Side-chain changes in a minibinder against an oyster phosphatase

The target is a protein-serine/threonine phosphatase from the oyster family, Ostreidae, or possibly one domain of it: MANSSKPQMVMQLRYNQYHRMDVDEILPGLYLSGCNPAENKEILDSFKISHIVNMASYFDNQFPRTISYYQIKEEDLEDTNLLQYFEKTFKFIDDARKNGGRVLVHCNAGISRAGTMITGYVMKTQKLTLSQAMTFAQSKRRMNPIDPNEGFLKQLKKYEEMLKAAKIIK

The starting design is a minibinder of 72 residues: SDRPLDSFEQNQLYDQLMREVAGQAKAEFPGDPEGYEKRKLELVAKVDAAFEELKAAGKLTELSARKYVADN

Co-folded model of the target and the binder:
């Protein structure tokens, strides 16, 4: 038993160490990753993740008994409408963080769908333009870029205009 | 490849196939938003069916998914 499990334990530790590097804190208590950390209980526990926004289109909520989920089943396509989810998603994140929760936003690679949502949240809550918010969020991202697809960039530009009209940003 | 896909690989293949079917629908219905949207939904349904059936059968691979979509 012990001898046959030692190589598997070492490989699992190295696997966890590698994928933990994909989890980046963008704002206090707000994290961004791909799907590998999101299915790894040890990694999620090490960051004390209590809430997950699951934006991967073919990826189930892995720990529904212990983590609170908001699931957005949308594809990474230029004509996918993510803007329609912003208000409810931002409320989910705000409510969690105000109560001491720690929120992970993820998609498959943590680049386009989750990157879009994180950027929009930073724009609203930090009162930043799209360019400023993207630069800020990218500065926190280590292993993968934040790179919304062209359709998502257009939606973030539209959101920027909405925030200006509401006098949240200049 | 016939080997089983892990979660990341399954999602990567799914996202890749979605981009391919959207591109196919665009090529078939250039300048026709309604035709594009209807065709895209039809092709998306084929990808969803492939993943549902092949995963349930324990046969979901890149080759099997692509063959299923091509055949149906």
């Amino acid at each position: 038993m012990a001898n046959s499990s030692k190589p598997q334990m070492v490989m699992q530790l190295r696997y966890n160490q590698y994928h933990r590097m994909d989890v980046d804190e963008i704002l206090p208590g707000l994290y961004l990753s791909g799907c590998n950390p999101a299915e790894n209980k040890e990694i999620l526990d090490s960051f004390k993740i209590s809430h997950i926004v699951n934006m991967a289109s073919y990826f189930d909520n892995q720990f529904p008994r212990t983590i609170s989920y908001y699931q957005i089943k949308e594809e990474d396509l230029e004509d996918t409408n993510l803007l329609q989810y912003f208000e409810k998603t931002f409320k989910f994140i705000d409510d969690a963080r105000k109560n001491g929760g720690r929120v992970l936003v993820h998609c498959n690679a943590g680049i386009s769908r989750a990157g879009t949502m994180i950027t929009g949240y930073v724009m609203k809550t930090q009162k930043l333009t799209l360019s400023q918010a993207m630069t800020f969020a990218q500065s926190k991202r280590r292993m993968n870029p934040i790179d919304p697809n062209e359709g998502f960039l257009k939606q973030l530009k539209k959101y920027e205009e909405m925030l200006k009209a509401a006098k949240i940003i200049k | 490849s016939d080997r089983p896909l892990d979660s990341f690989e399954q999602n990567q293949l799914y996202d890749q196939l979605m981009r391919e079917v959207a591109g196919q629908a665009k090529a078939e219905f250039p300048g026709d938003p309604e035709g594009y949207e209807k065709r895209k939904l039809e092709l998306v349904a084929k990808v969803d069916a492939a993943f549902e059936e092949l995963k349930a059968a324990g046969k979901l691979t890149e080759l099997s998914a692509r063959k299923y979509v091509a055949d149906n």

Every structure and effect on binding described here is computed, not measured.

The binder's first helix supplies most of the interface. Its F8 rests against target C35, N108 and A109, while its Q10, N11 and Y14 gather around target Y58. Further along, binder D15 forms a salt bridge with target R113. From the second helix, Y36 and K40 reach target D79, and F51 and K55 lie against target Y58. Each variant is made from the best design so far, the incumbent, and compared with it.

1. N11Q, in the first helix, comes out level with the starting design in the prediction. Binder N11 touches target Y58 and N108 and hydrogen bonds to the Y58 backbone. Glutamine, one methylene longer, keeps these contacts, reaches target A56 and bonds to the side chain and backbone of target S57. However, binder D15 now sits near the like charge of target E75, which may offset the gain. The substitution is not kept.

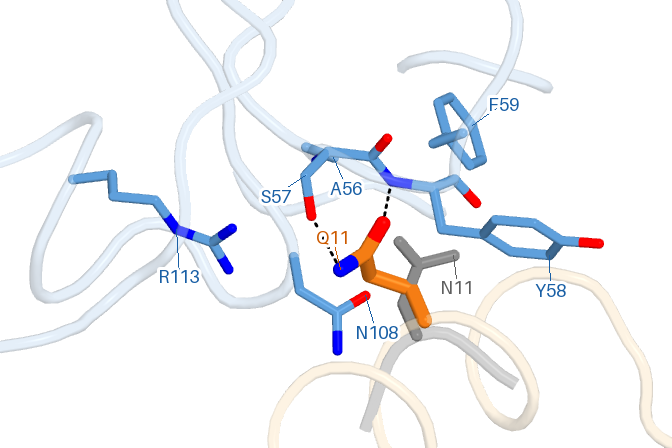
N11Q beside target A56, S57, Y58 and N108, with the old side chain gray, the new one orange and target residues blue. The close-ups each come from a single predicted structure, whose polar contacts are dashed; only those that persist from model to model count as bonds in the text.

2. S7R with R19K, both in the first helix, falls behind the incumbent. Binder S7 hydrogen bonds to target E39 and touches target F59, while binder R19 only grazes target D76 and L77. The variant cannot be placed reliably on the target, so its contacts are unknown. Arginine may be too bulky for the serine's place, but neither substitution is tested alone.

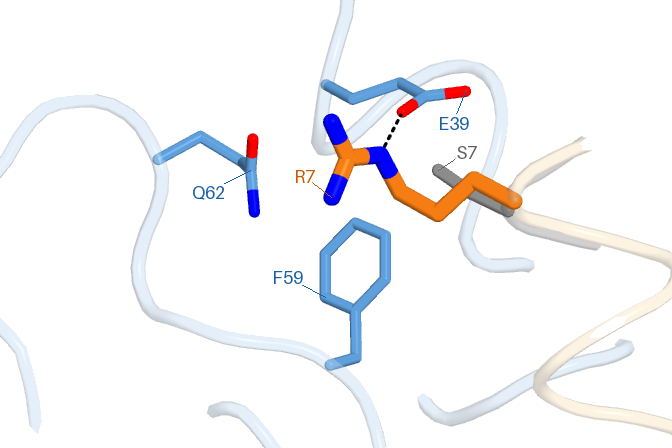
S7R with target E39, F59 and Q62.

3. Y36T and E37Y, in the second helix, also come out behind. Threonine is probably too short to keep the hydrogen bond from binder Y36 to target D79, although replacing binder E37 removes a negative charge near that same aspartate. The modelled placement is too uncertain to show either effect, and the starting design stays.

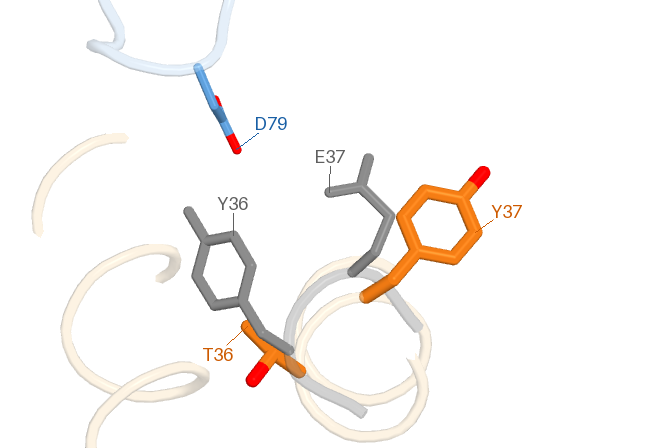
Y36T and E37Y with target D79.

4. V44M, in the second helix, comes out ahead in the prediction and becomes the incumbent. Valine makes no lasting contact with the target, whereas the longer, flexible methionine just brushes target L77. It may add a little hydrophobic contact or improve the binder's own packing, but so light a touch does not fully explain the gain.

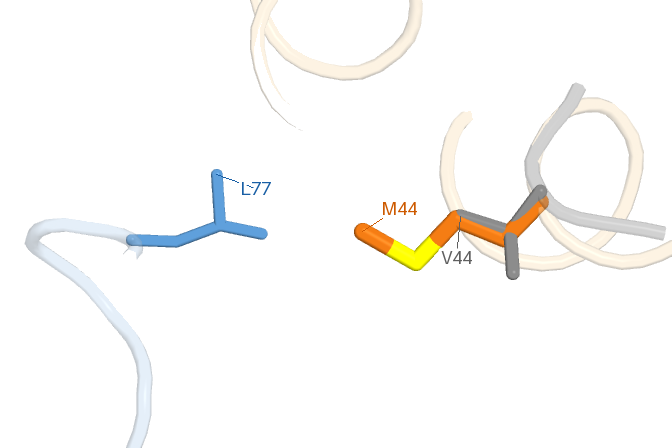
V44M with target L77.

5. N11Q and Q16E in the first helix, with D48K in the second, move the design ahead, and all three are carried forward. Binder Q11 again adds contact with target A56 and hydrogen bonds to target S57. Binder positions 16 and 48 have no steady target partner before or after. Elsewhere, binder R19 gains a salt bridge to target D76, while binder Y14 and D15 let go of target S57. Since N11Q alone is level in variant 1, the charge changes or the combination may matter.

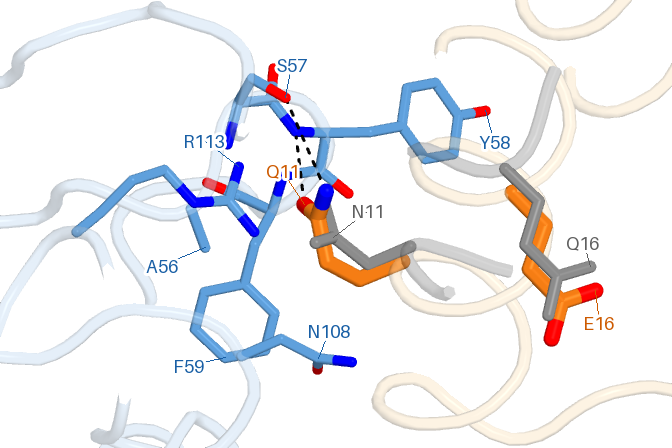
N11Q and Q16E, with target residues including A56, S57 and Y58.

6. Q11M with E62K, the latter in the third helix, lands behind the new incumbent. Methionine lies against target C35, Y58, F59 and N108, but its nonpolar side chain cannot reproduce glutamine's hydrogen bonds to target S57 and Y58. Binder F8 also loses its contact with target C35 and its backbone bond to target N108. Binder position 62 stays off the interface, making Q11M the likelier cause.

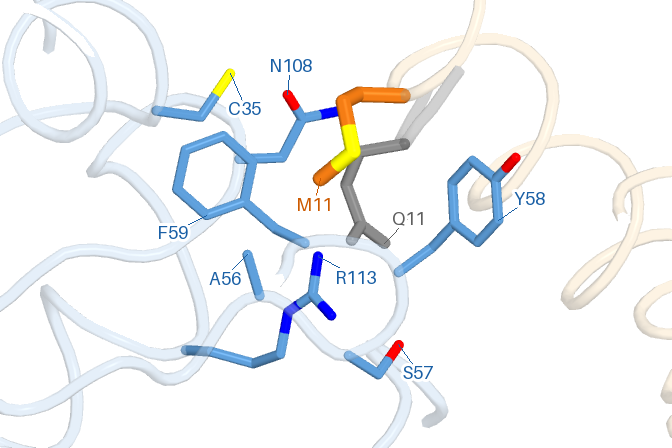
Q11M among target C35, S57, Y58, F59 and N108.

7. D6W, in the loop before the first helix, comes out far behind in the prediction. In the incumbent, binder D6 forms a salt bridge with target R20, whereas the uncharged tryptophan finds no steady partner. Nearby, binder F8 shifts away from target C35 and N108 toward N36. The salt bridge may therefore both attract the target and help seat the start of the helix.

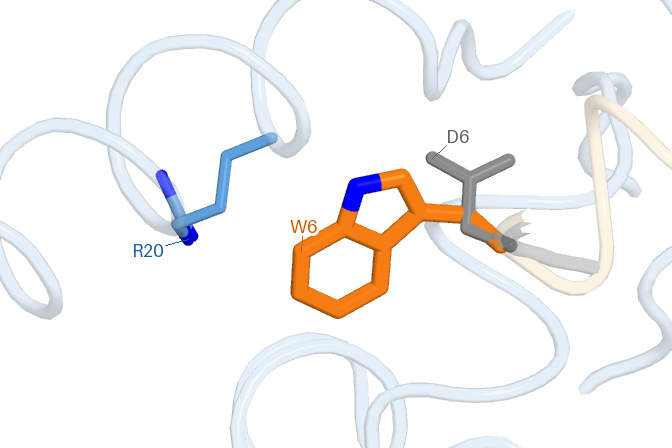
D6W with target R20.

8. Y14F, in the first helix, leaves the prediction about where it was. Either ring rests against target Y58, which suggests that the binder tyrosine's hydroxyl contributes little here. The incumbent keeps Y14.

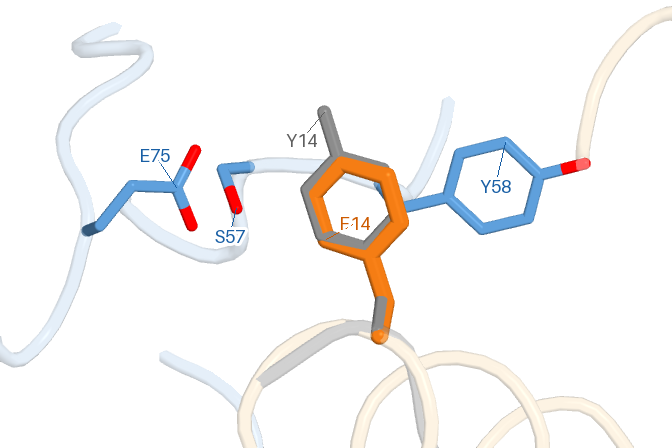
Y14F with target S57, Y58 and E75.

9. S7F, F8I and Q11N together put the design behind. In the first helix, F7 still touches target F59 but lacks serine's hydrogen bond to target E39. Binder I8 contacts target C35, N36 and E39, giving up the phenylalanine's hold on target R20, N108 and A109. The shorter binder N11 no longer reaches target A56 or S57. Any of these losses could contribute.

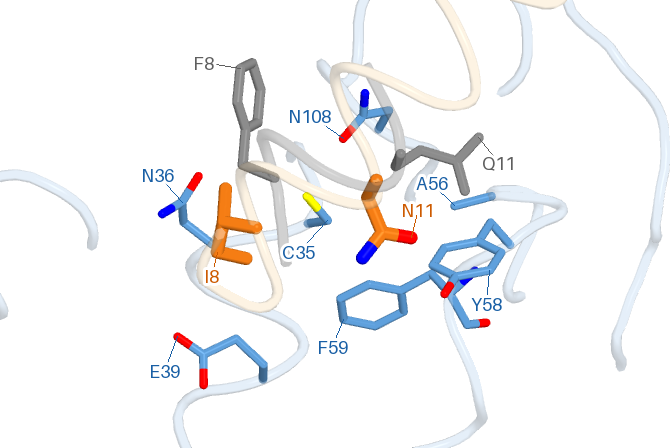
Q11N and F8I amid target C35, N36, E39, Y58, F59 and N108.

10. F8Y and Q11D, with F51Y in the second helix, trail the incumbent too. Binder Y8 keeps the phenylalanine's contacts and adds target N36. Binder D11 still bonds to the backbone of target S57 and Y58, but loses target A56 and the S57 side chain. Binder Y51 stays against target Y58 without the earlier backbone hydrogen bond. Partly burying a charge or new hydroxyls may be costly, though the causes cannot be separated.

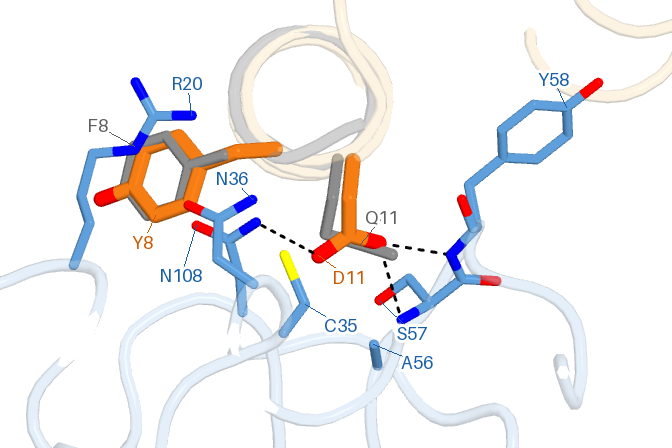
Q11D and F8Y with target R20, C35, N36, S57, Y58 and N108.

11. With F8T, D15P and E37W, the prediction drops far behind, and no dependable bound arrangement emerges. Threonine lacks the broad ring that binder F8 lays on the target. Proline removes the charge that pairs binder D15 with target R113, and is likely to distort the first helix. Any relief from removing binder E37's charge near target D79 is hidden among these changes.

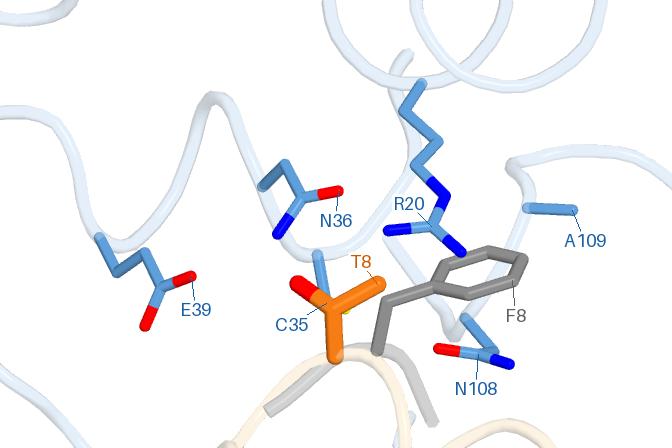
F8T, overlaid on the earlier design's pose, with target R20, C35, N108 and A109.

12. Y14R finishes about even with the incumbent and is not kept. Arginine preserves the contact with target Y58 and adds a hydrogen bond to target S57 and a salt bridge to target E75. Meanwhile, binder S7, Q10 and Q11 lose contact with target F59, Y58 and A56, respectively. Those losses, or the cost of ordering a flexible, well-hydrated side chain, may cancel the new bonds.

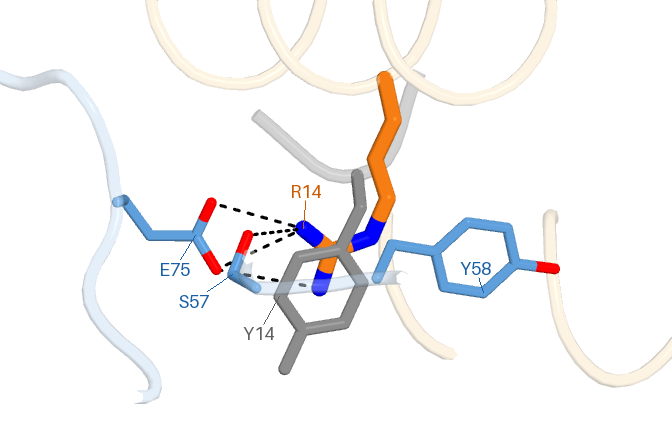
Y14R with target S57, Y58 and E75.

13. F8E comes out far behind. Glutamate still touches target C35 and hydrogen bonds to target N36, but loses target R20, N108 and A109. Binder Q11 also loses its bonds to target S57. This single substitution isolates position 8, and suggests that the site suits a large nonpolar ring much better than a carboxylate, even with an arginine close by.

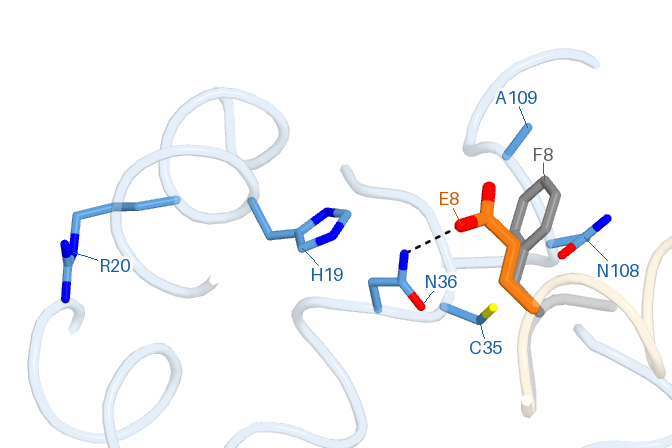
F8E with target R20, C35, N36, N108 and A109.

14. M18Q in the first helix and R39A in the second leave the variant behind in the prediction. Binder M18 lies against target E75, whereas glutamine only skims target E75 and L77. Binder position 39 has no steady target contact in either form. Looser packing at 18 is a plausible cause, though losing R39 could affect the binder's own fold.

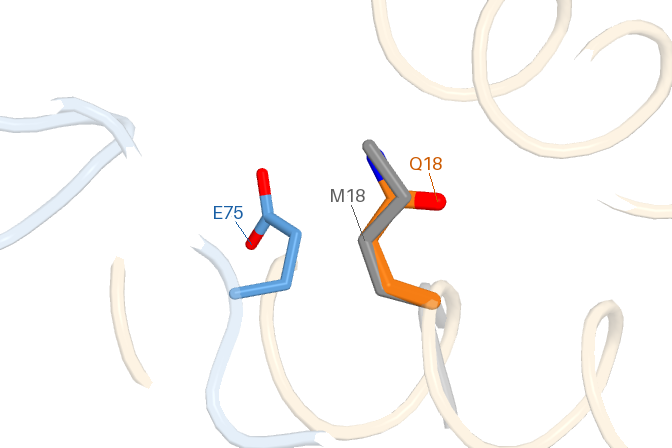
M18Q with target E75.

15. Q10L in the first helix and E52A in the second come out ahead, and both are kept. Like glutamine, leucine rests on target Y58, but it offers the ring a wholly nonpolar surface. Alanine removes an acidic side chain from the fringe of that same tyrosine. Binder Y14 regains target S57 and binder M44 meets target E75, while binder K55 leaves target Y58. A more hydrophobic setting for that ring may explain the gain, though neither substitution can be credited alone.

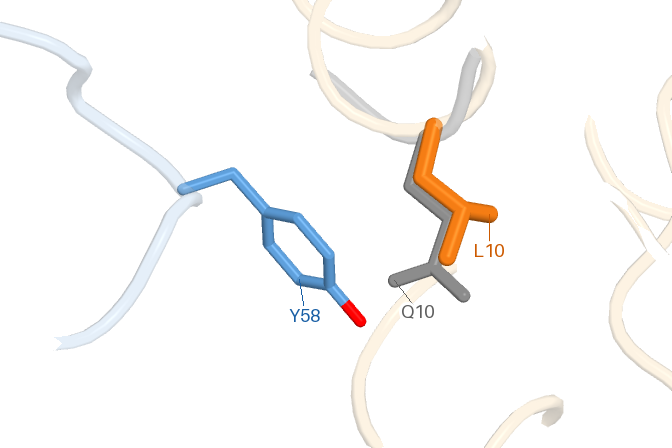
Q10L with target Y58.

The best design is variant 15, which carries Q10L, N11Q, Q16E, V44M, D48K and E52A. It comes out far ahead of the start in the prediction, with a confidently modelled interface.

Its sequence is: SDRPLDSFELQQLYDELMREVAGQAKAEFPGDPEGYEKRKLELMAKVKAAFAELKAAGKLTELSARKYVADN

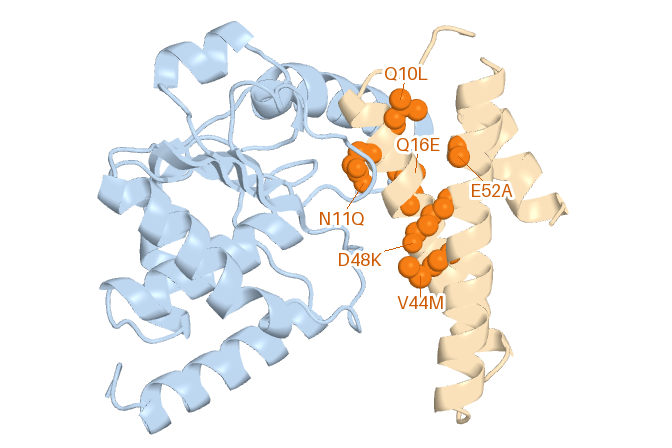
The final complex, with the target pale blue, the binder pale orange and side chains that differ from the start as orange spheres.

Against this target, the predictions favor a helix anchored near its beginning. The clearest evidence is for an aspartate at binder position 6, paired with target R20, and a phenylalanine at position 8, against target R20, C35, N108 and A109. Glutamine at binder position 11 suits the target loop from A56 to F59, although it brings no gain alone. Around target Y58, the favored design places L10, Y14 and F51, and position 14 also accepts phenylalanine or arginine.

Further along, that design keeps binder D15 paired with target R113, methionines at 18 and 44 against target E75, and binder Y36 and K40 on target D79. Of these, only M44 has its predicted benefit shown in isolation.

The predictions argue most strongly against tryptophan at binder position 6 and glutamate at 8. With less certainty, since these changes come in combinations, they also disfavor bulky residues at 7, smaller ones at 8 or 36, replacements for Q11, proline at 15 and glutamine at 18. Extra hydrogen bonds or salt bridges do not by themselves ensure better predicted binding, so each needs weighing against the contacts it displaces.